Side-chain choices in a minibinder for ribosomal protein uS10

An exposed beta strand poses a mixed chemical problem: its backbone needs hydrogen-bond partners, its oily side chains need cover, and its charges need water or a countercharge. Such strands form much of this site on small ribosomal subunit protein uS10 from Malacoplasma penetrans. All structures and binding effects here are computed, with no experimental measurement behind them.

Target sequence: MKNEMKIKLFSYDHRLLDQSVRKIIKSSQDSGAKVKGPIPLPTKKEIFTICRSPHVNKTSREQFERRTHQRLIILLNTTEKTKEYLKNIIIPSGVDIQITLR

Starting binder, 91 residues: GPEVTLRLRGARMIIIGFDPKKNEWIITAMYQFASIVFAIREDGSVTARVYANDEDGNPLPEPAEEYNFAAGEDVNELIERVRKRDEARAQ

Backbone model:
Amino acid sequence: MKNEMKIKLFSYDHRLLDQSVRKIIKSSQDSGAKVKGPIPLPTKKEIFTICRSPHVNKTSREQFERRTHQRLIILLNTTEKTKEYLKNIIIPSGVDIQITLR
Amino acid sequence: GPEVTLRLRGARMIIIGFDPKKNEWIITAMYQFASIVFAIREDGSVTARVYANDEDGNPLPEPAEEYNFAAGEDVNELIERVRKRDEARAQ
Repeated sequence: MKNEMKIKLFSYDHRLLDQSVRKIIKSSQDSGAKVKGPIPLPTKKEIFTICRSPHVNKTSREQFERRTHQRLIILLNTTEKTKEYLKNIIIPSGVDIQITLR
Repeated sequence: GPEVTLRLRGARMIIIGFDPKKNEWIITAMYQFASIVFAIREDGSVTARVYANDEDGNPLPEPAEEYNFAAGEDVNELIERVRKRDEARAQ
């Protein structure tokens, strides 16, 4: 299968991410592409520690967590729809996208 | 065939198409003042055309810039340069 597209989406906001994923899947299915996914990928977690005061004990420290949620969608080429472009996909601010083609 | 990866962030619209006559993926990333159209061939080579947008955010008919990337060349530096230029213009 030579014409495979992997679309990986990233966001700090899981609700926005899942909304974007649903739009992409619907658009792709409406254009006749064969769709695998959405596949939830491991969430990237980053921990930031802020000390409120020098010499404060460990239980008084604040920790902030940032999570980057990830989803994968795989589009497969189909012969029935090879002459048509996919419908427009609107990507909101706050969602990053990576497209890999093989 | 060689893999092609496009790292797109901040685009207002992405259009994914396939041209069966040329056997090419056609990927369009639209920003506020510019758009990039990638033609990605089976061998992994890429033509990227950068368009200025009109006042409605649509690409003008003729590209302002054209770049050709051989299979395996990284197109993402161009993507980041266009995105950053678009952001700077928006300010």

Each mutant is built on and compared with the baseline, the best design so far. Residues belong to the binder unless marked as the target's.

1. What do L8I, I16M and D19I do together? Leu8 contacts target Ile97, Ile16 rests against target Met5 and Ile99, and Asp19 has no stable partner. Result: Predicted binding is much weaker. Ile8 keeps its contacts, while Met16 adds target Ile7, Ile89 and Ile91. These broader contacts do not explain the loss.

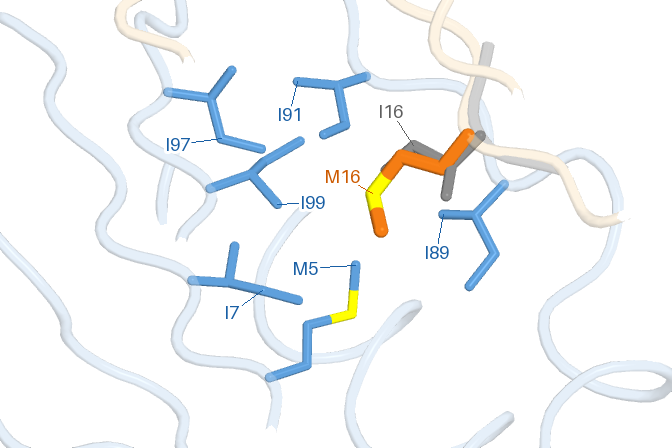
I16M near target Met5, Ile89 and Ile99, with the old side chain gray, the new one orange and target residues blue. Throughout, dashed lines are the polar contacts of just the one model drawn; the description keeps to bonds found in a majority of the models.

2. How does strand 1 respond to E3T, T5N and L8A? Glu3, just before it, touches target Thr100 and Arg102; Thr5 hydrogen-bonds to target Thr100; Leu8 meets target Ile97. Result: The set is predicted to destabilize the complex greatly, and no reliable pose emerges. Asparagine's low strand preference and alanine's small surface may both contribute.

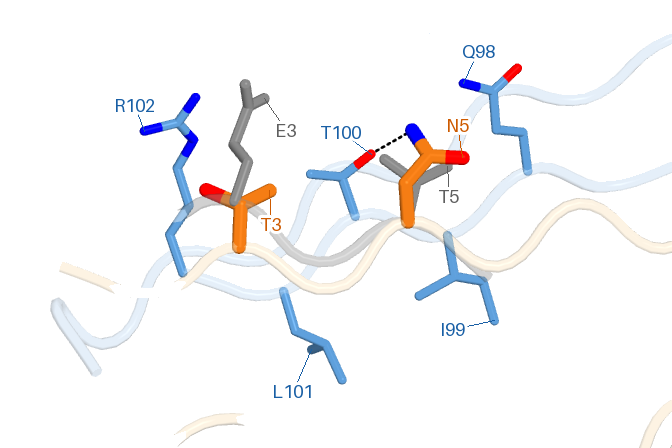
T5N and E3T beside target Gln98, Thr100 and Arg102.

3. What follows from R12E, I16Y and I26L? Arg12 grazes target Ile90 and Ile91, Ile16 contacts target Met5 and Ile99, and Ile26 makes no lasting contact. Result: Predicted binding is far weaker, and the binder's placement is uncertain. Tyrosine may be too bulky for this hydrophobic patch, though the charge reversal could also matter.

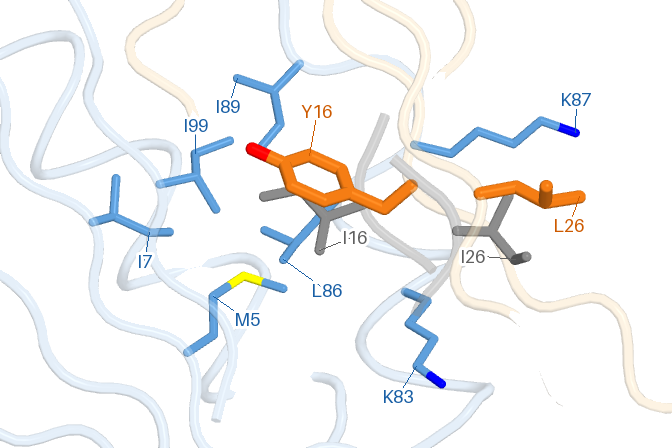
I16Y and I26L with target Met5, Leu86, Ile89 and Ile99.

4. What happens in strand 2 with R12P, F18R and D19E? Arg12 brushes target Ile90 and Ile91, Phe18 lightly touches the region around target Glu84, and Asp19 lacks a partner. Result: Predicted binding weakens. Arg18 forms a salt bridge with target Glu80, but Ile16 loses target Met5. Proline, lacking a backbone NH, may also disturb the strand.

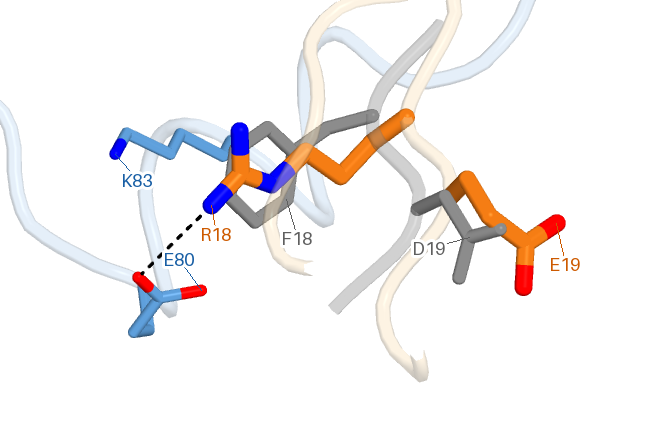
F18R and D19E with target Glu80 and Lys83.

5. How do T5W and G17W fare? Thr5 touches target Gln98 and hydrogen-bonds to target Thr100, while Gly17 skims target Tyr85 and Leu86. Result: The pair is predicted to destabilize the complex. Trp17 lies against target Glu84 and Tyr85, and Trp5 keeps its neighbours but loses the hydrogen bond. The added bulk may fit poorly.

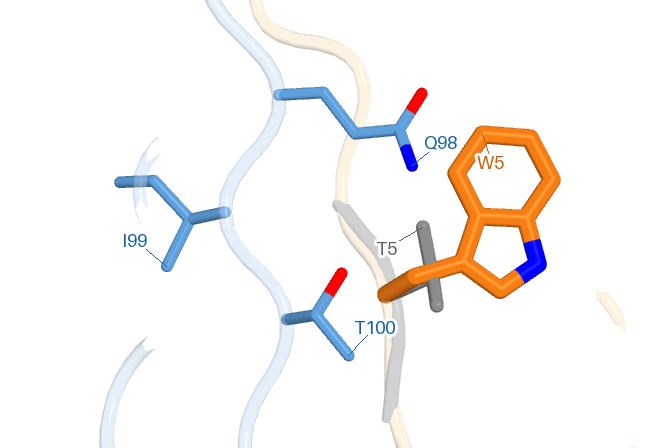
T5W beside target Gln98, Ile99 and Thr100.

6. What is the effect of L6I, L8F and N23H? The backbones of Leu6 and Leu8 pair with target Ile99 and Ile97 respectively; Asn23 has no regular contact. Result: Predicted binding is about the same, and the baseline stays. Both pairings survive, Phe8 shifts its packing to target Ile99, and His23 hydrogen-bonds to target Glu80. Ile14 loses target Ile97, so gains and losses may cancel.

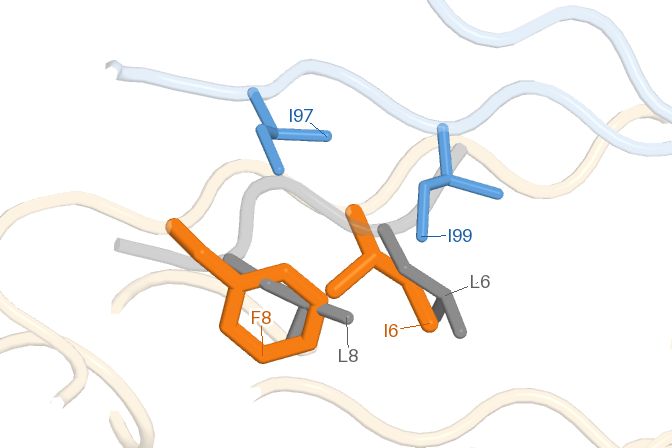
L8F and L6I opposite target Ile97 and Ile99.

7. What comes of I14T and W25F? Ile14 pairs its backbone with target Ile89 and touches target Ile91 and Ile97; Trp25, in strand 3, covers target Met5 and Leu101. Result: Predicted binding is stronger, and this mutant becomes the baseline. Thr14 now pairs with target Ile91, Arg12 gains a backbone hydrogen bond to target Ser93, and Phe25 adds target Lys83. Strand 2 seems to find a better alignment, though neither substitution can be credited alone.

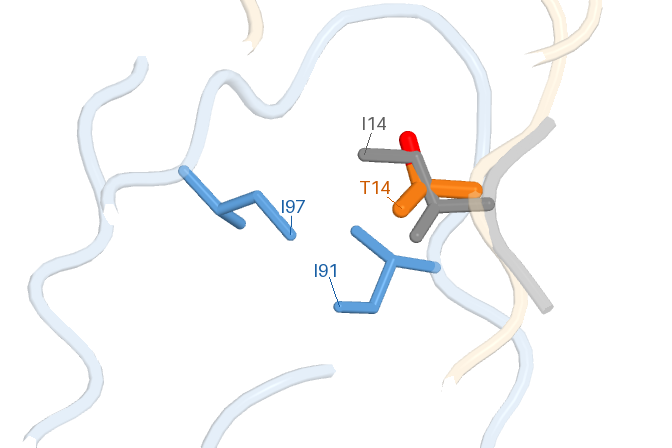
I14T beside target Ile91 and Ile97.

8. What do E3L, L6F and F18Q change? Glu3 forms a salt bridge with target Arg102, Leu6 pairs with target Ile99, and Phe18 leans on target Lys83. Result: The mutant has much weaker predicted binding. All three keep their neighbours, but leucine cannot make the salt bridge, a plausible part of the cost.

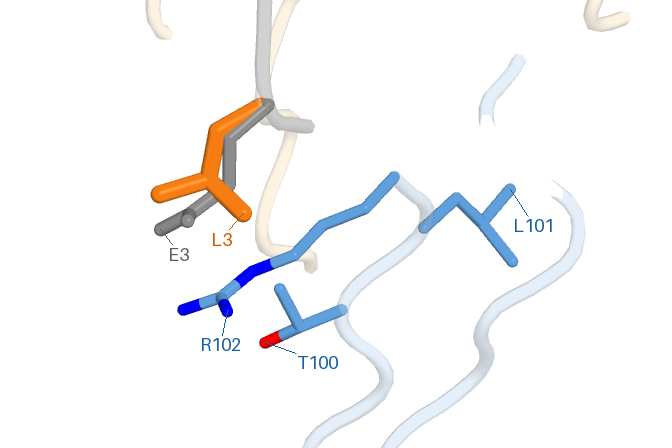
E3L near target Thr100, Leu101 and Arg102.

9. How do L8Y and R41L affect the complex? Leu8 sits against target Ile97, and Arg41, in strand 4, just reaches target Met1. Result: They are predicted to destabilize it. Both positions retain their contacts, and Phe18 gains target Leu86. The cause is unclear, although tyrosine's hydroxyl may suit these oily surroundings poorly.

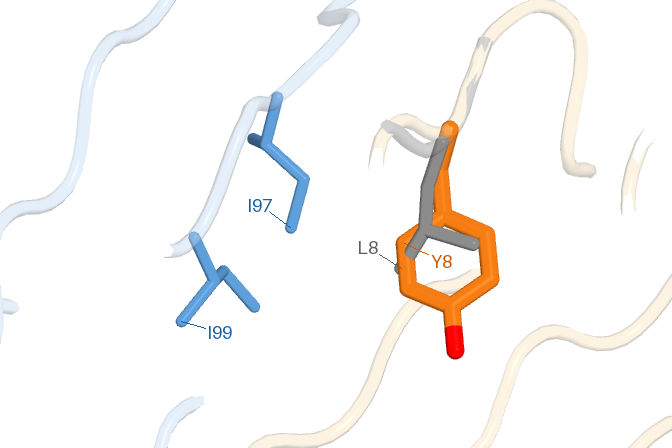
L8Y next to target Ile97 and Ile99.

10. What if L8A is combined with A11M? Leu8 contacts target Ile97, and loop residue Ala11 grazes target Ser93. Result: Predicted binding becomes much weaker. Ala8 and Met11 both touch target Ile97, but a flexible methionine in a loop may not replace the packing that leucine supplies from the strand.

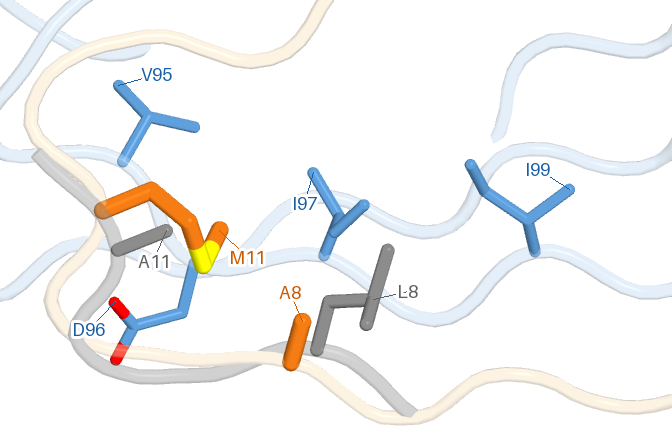
L8A and A11M with target Val95, Asp96 and Ile97.

11. How does strand 1 take V4I, R7L and L8Y? Val4 pairs with target Leu101, Arg7 lies along target Gln98, and Leu8 meets target Ile97. Result: A large destabilization is predicted. Backbone pairing persists and Ile4 adds packing against target Leu101, while Phe25 loses target Lys83. Tyr8 is again a suspect, but its share cannot be separated.

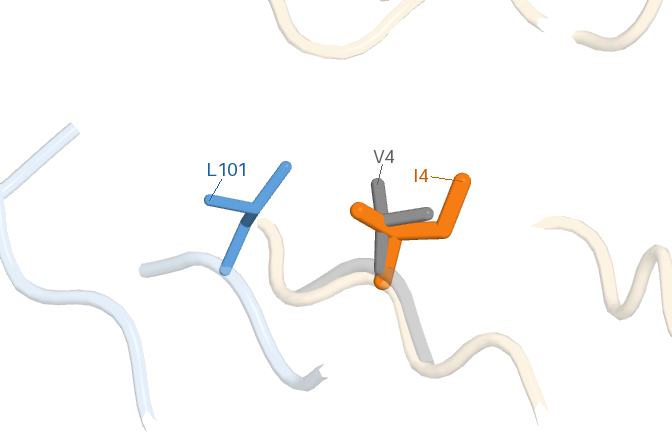
V4I beside target Leu101.

12. What do G1K and T5M bring? Gly1 brushes target Lys2, and Thr5 contacts target Gln98 and hydrogen-bonds to target Thr100. Result: Predicted binding is essentially unchanged, so neither is kept. Lys1 reaches target Arg102, and Met5 holds only target Gln98. The side-chain hydrogen bond may be dispensable, unless Lys1 compensates.

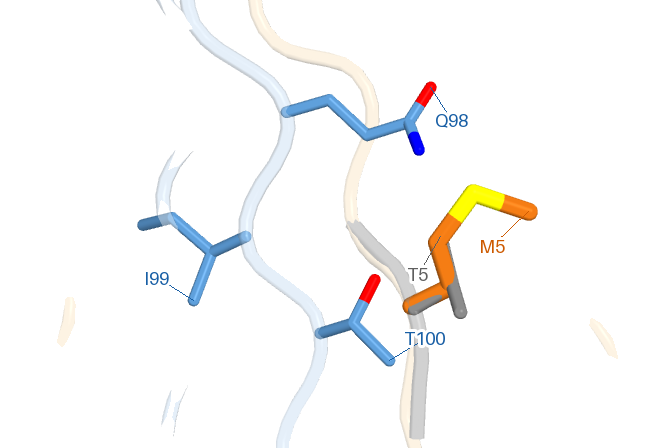
T5M opposite target Gln98, Ile99 and Thr100.

13. What happens in strand 3 with F25V and I27Y? Phe25 spans target Met5, Lys83 and Leu101, and Ile27 touches target Ile99. Result: Predicted binding is far weaker, with no dependable bound arrangement. Valine may leave a gap where the ring sits, and tyrosine may crowd the adjoining surface.

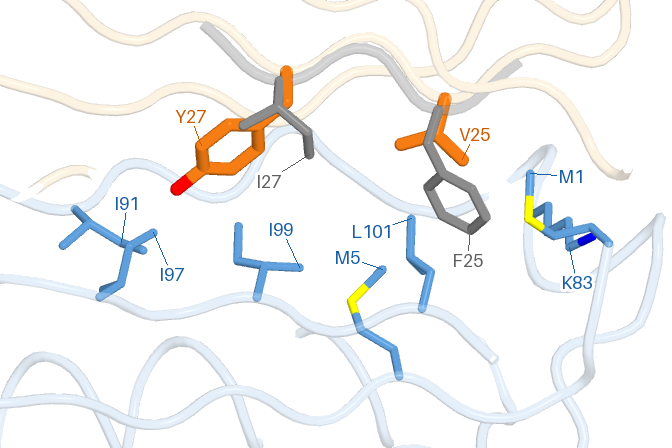
F25V and I27Y with target Met5, Lys83, Ile99 and Leu101.

14. What is the effect of E3K and V4I? Glu3 makes its salt bridge to target Arg102, and Val4 pairs with target Leu101. Result: The substitutions are predicted to destabilize the complex. Ile4 preserves the backbone bond, but Lys3 puts a positive charge close to target Arg102. Repulsion in place of attraction is a likely reason.

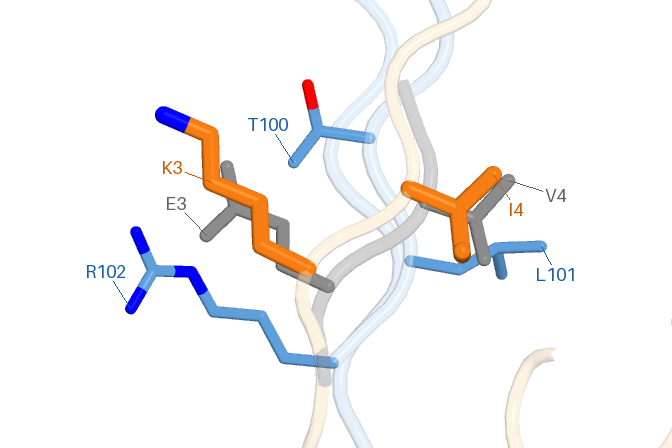
E3K and V4I near target Thr100, Leu101 and Arg102.

15. How do M13F, I16L and P20D fare? Met13 touches target Ile90, Ile16 pairs with target Ile89 and contacts target Ile99, and Pro20 rests on target Glu84. Result: Predicted binding weakens sharply. Phe13 adds target Pro92, and Asp20 forms a salt bridge with target Lys87. Leu16 gains a backbone bond to target Asn88 but loses target Ile99, so isoleucine's shape may matter, though the cause is not isolated.

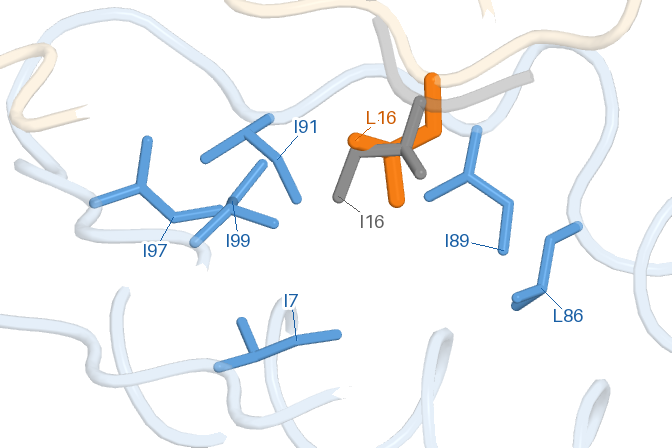
I16L among target Leu86, Ile89, Ile91 and Ile99.

16. What follows from E3D and R9H? In the loops flanking strand 1, Glu3 bridges to target Arg102 and Arg9 touches target Asp96. Result: Predicted binding holds level, and the baseline is retained. Asp3 keeps the salt bridge, and His9 hydrogen-bonds to target Asp96. Charge appears to matter more than length at position 3.

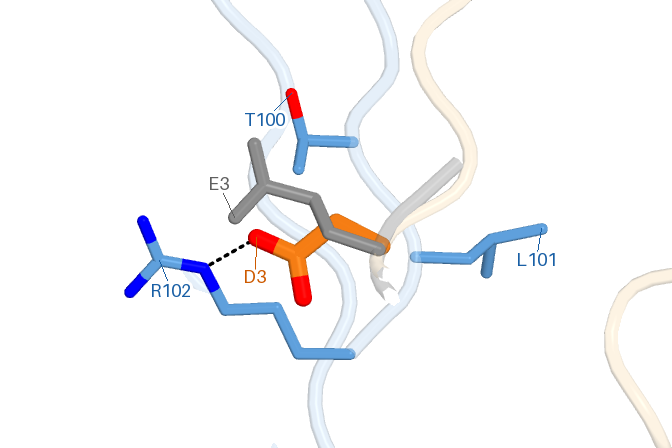
E3D near target Thr100, Leu101 and Arg102.

17. How does strand 2 respond to I15M, I16Y and F18E? Ile15 contacts target Asn88, Ile16 engages target Ile89 and Ile99, and Phe18 meets target Lys83. Result: The set is predicted to destabilize the complex severely, and the binder cannot be placed with confidence. Both mutants carrying Tyr16 behave this way, suggesting that its ring does not fit.

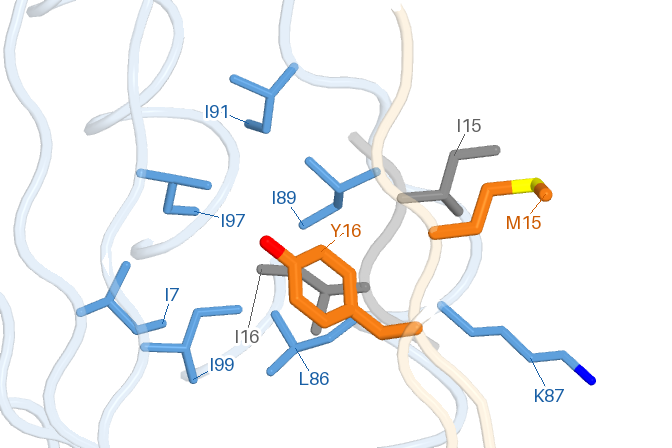
I16Y and I15M with target Leu86, Ile89 and Ile99.

18. What comes of L8I, I36L and G44M? Leu8 meets target Ile97 through backbone and side chain; Ile36 and Gly44, in strands 4 and 5, have no stable target partners. Result: Predicted binding is stronger, and all three enter the baseline. Met44 reaches target Leu101 and Arg102 as Ile40 releases that leucine, Ile8 keeps only its backbone bond, and Ile16 shifts its packing from target Ile99 to target Leu86 and Ile89. Methionine's added surface is a plausible contributor, but it is not tested alone.

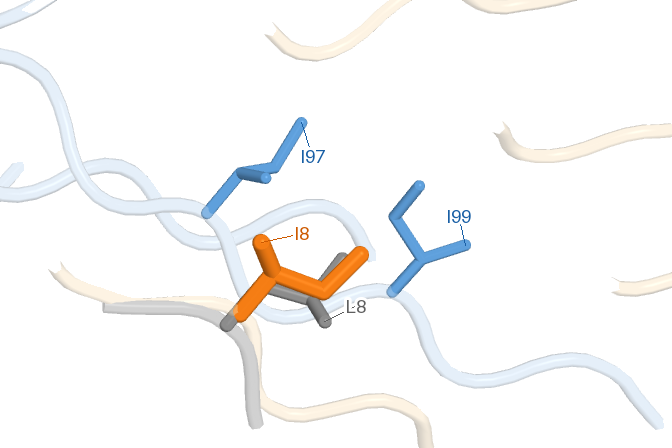
L8I beside target Ile97 and Ile99.

19. What do R7L and M13V change? Arg7 lies against target Gln98, and Met13 against target Ile90. Result: Predicted binding is much the same, and neither is carried forward. Leu7 keeps its contact, Val13 takes over the backbone bond to target Ile91 from Thr14, and Arg12 loses its bond to target Ser93. Strand 2 apparently has another alignment of similar quality.

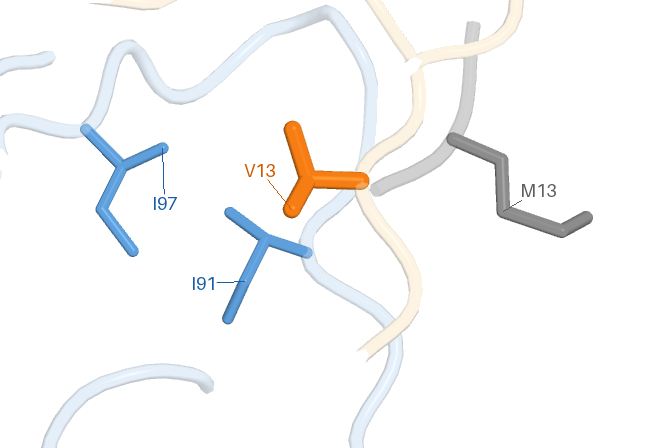
M13V with target Ile91 and Ile97.

The best design overall is mutant 18, which carries L8I, I14T, W25F, I36L and G44M. Its predicted binding is much stronger than that of the starting binder, and its interface is modelled with confidence.

Final binder: GPEVTLRIRGARMTIIGFDPKKNEFIITAMYQFASLVFAIREDMSVTARVYANDEDGNPLPEPAEEYNFAAGEDVNELIERVRKRDEARAQ

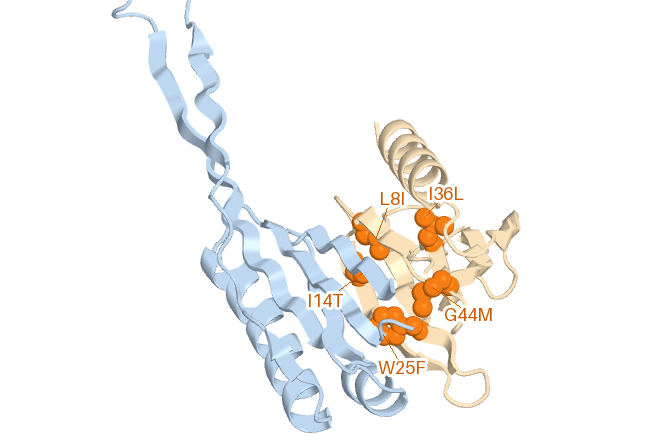
The whole final complex, with the target pale blue, the binder pale orange and side chains that differ from the start as orange spheres.

The predictions favor a binder that pairs its backbone with two target segments. Val4, Leu6 and Ile8 bond to target Leu101, Ile99 and Ile97, while Arg12, Thr14 and Ile16 bond to target Ser93, Ile91 and Ile89. Pairing alone seems insufficient, since several mutants keep it and still rank poorly.

For side chains, they favor isoleucine at 16, leucine or isoleucine at 8 (with phenylalanine tolerated in one combination), and Thr14 together with Phe25. Phe25, Ile27 and Met44 provide hydrophobic cover for target Met5, Ile99 and Leu101, and Phe18 lies on the helix around target Lys83. Position 3 does best with an acid, glutamate or aspartate, facing target Arg102.

The predictions argue against alanine or tyrosine at 8, replacing Ile16 or Phe18, removing the negative charge at 3, and combining valine at 25 with tyrosine at 27. Because every mutant carries several substitutions, these preferences are inferences. Across the series, an extra contact or salt bridge is no guarantee of stronger predicted binding when the hydrophobic fit changes with it.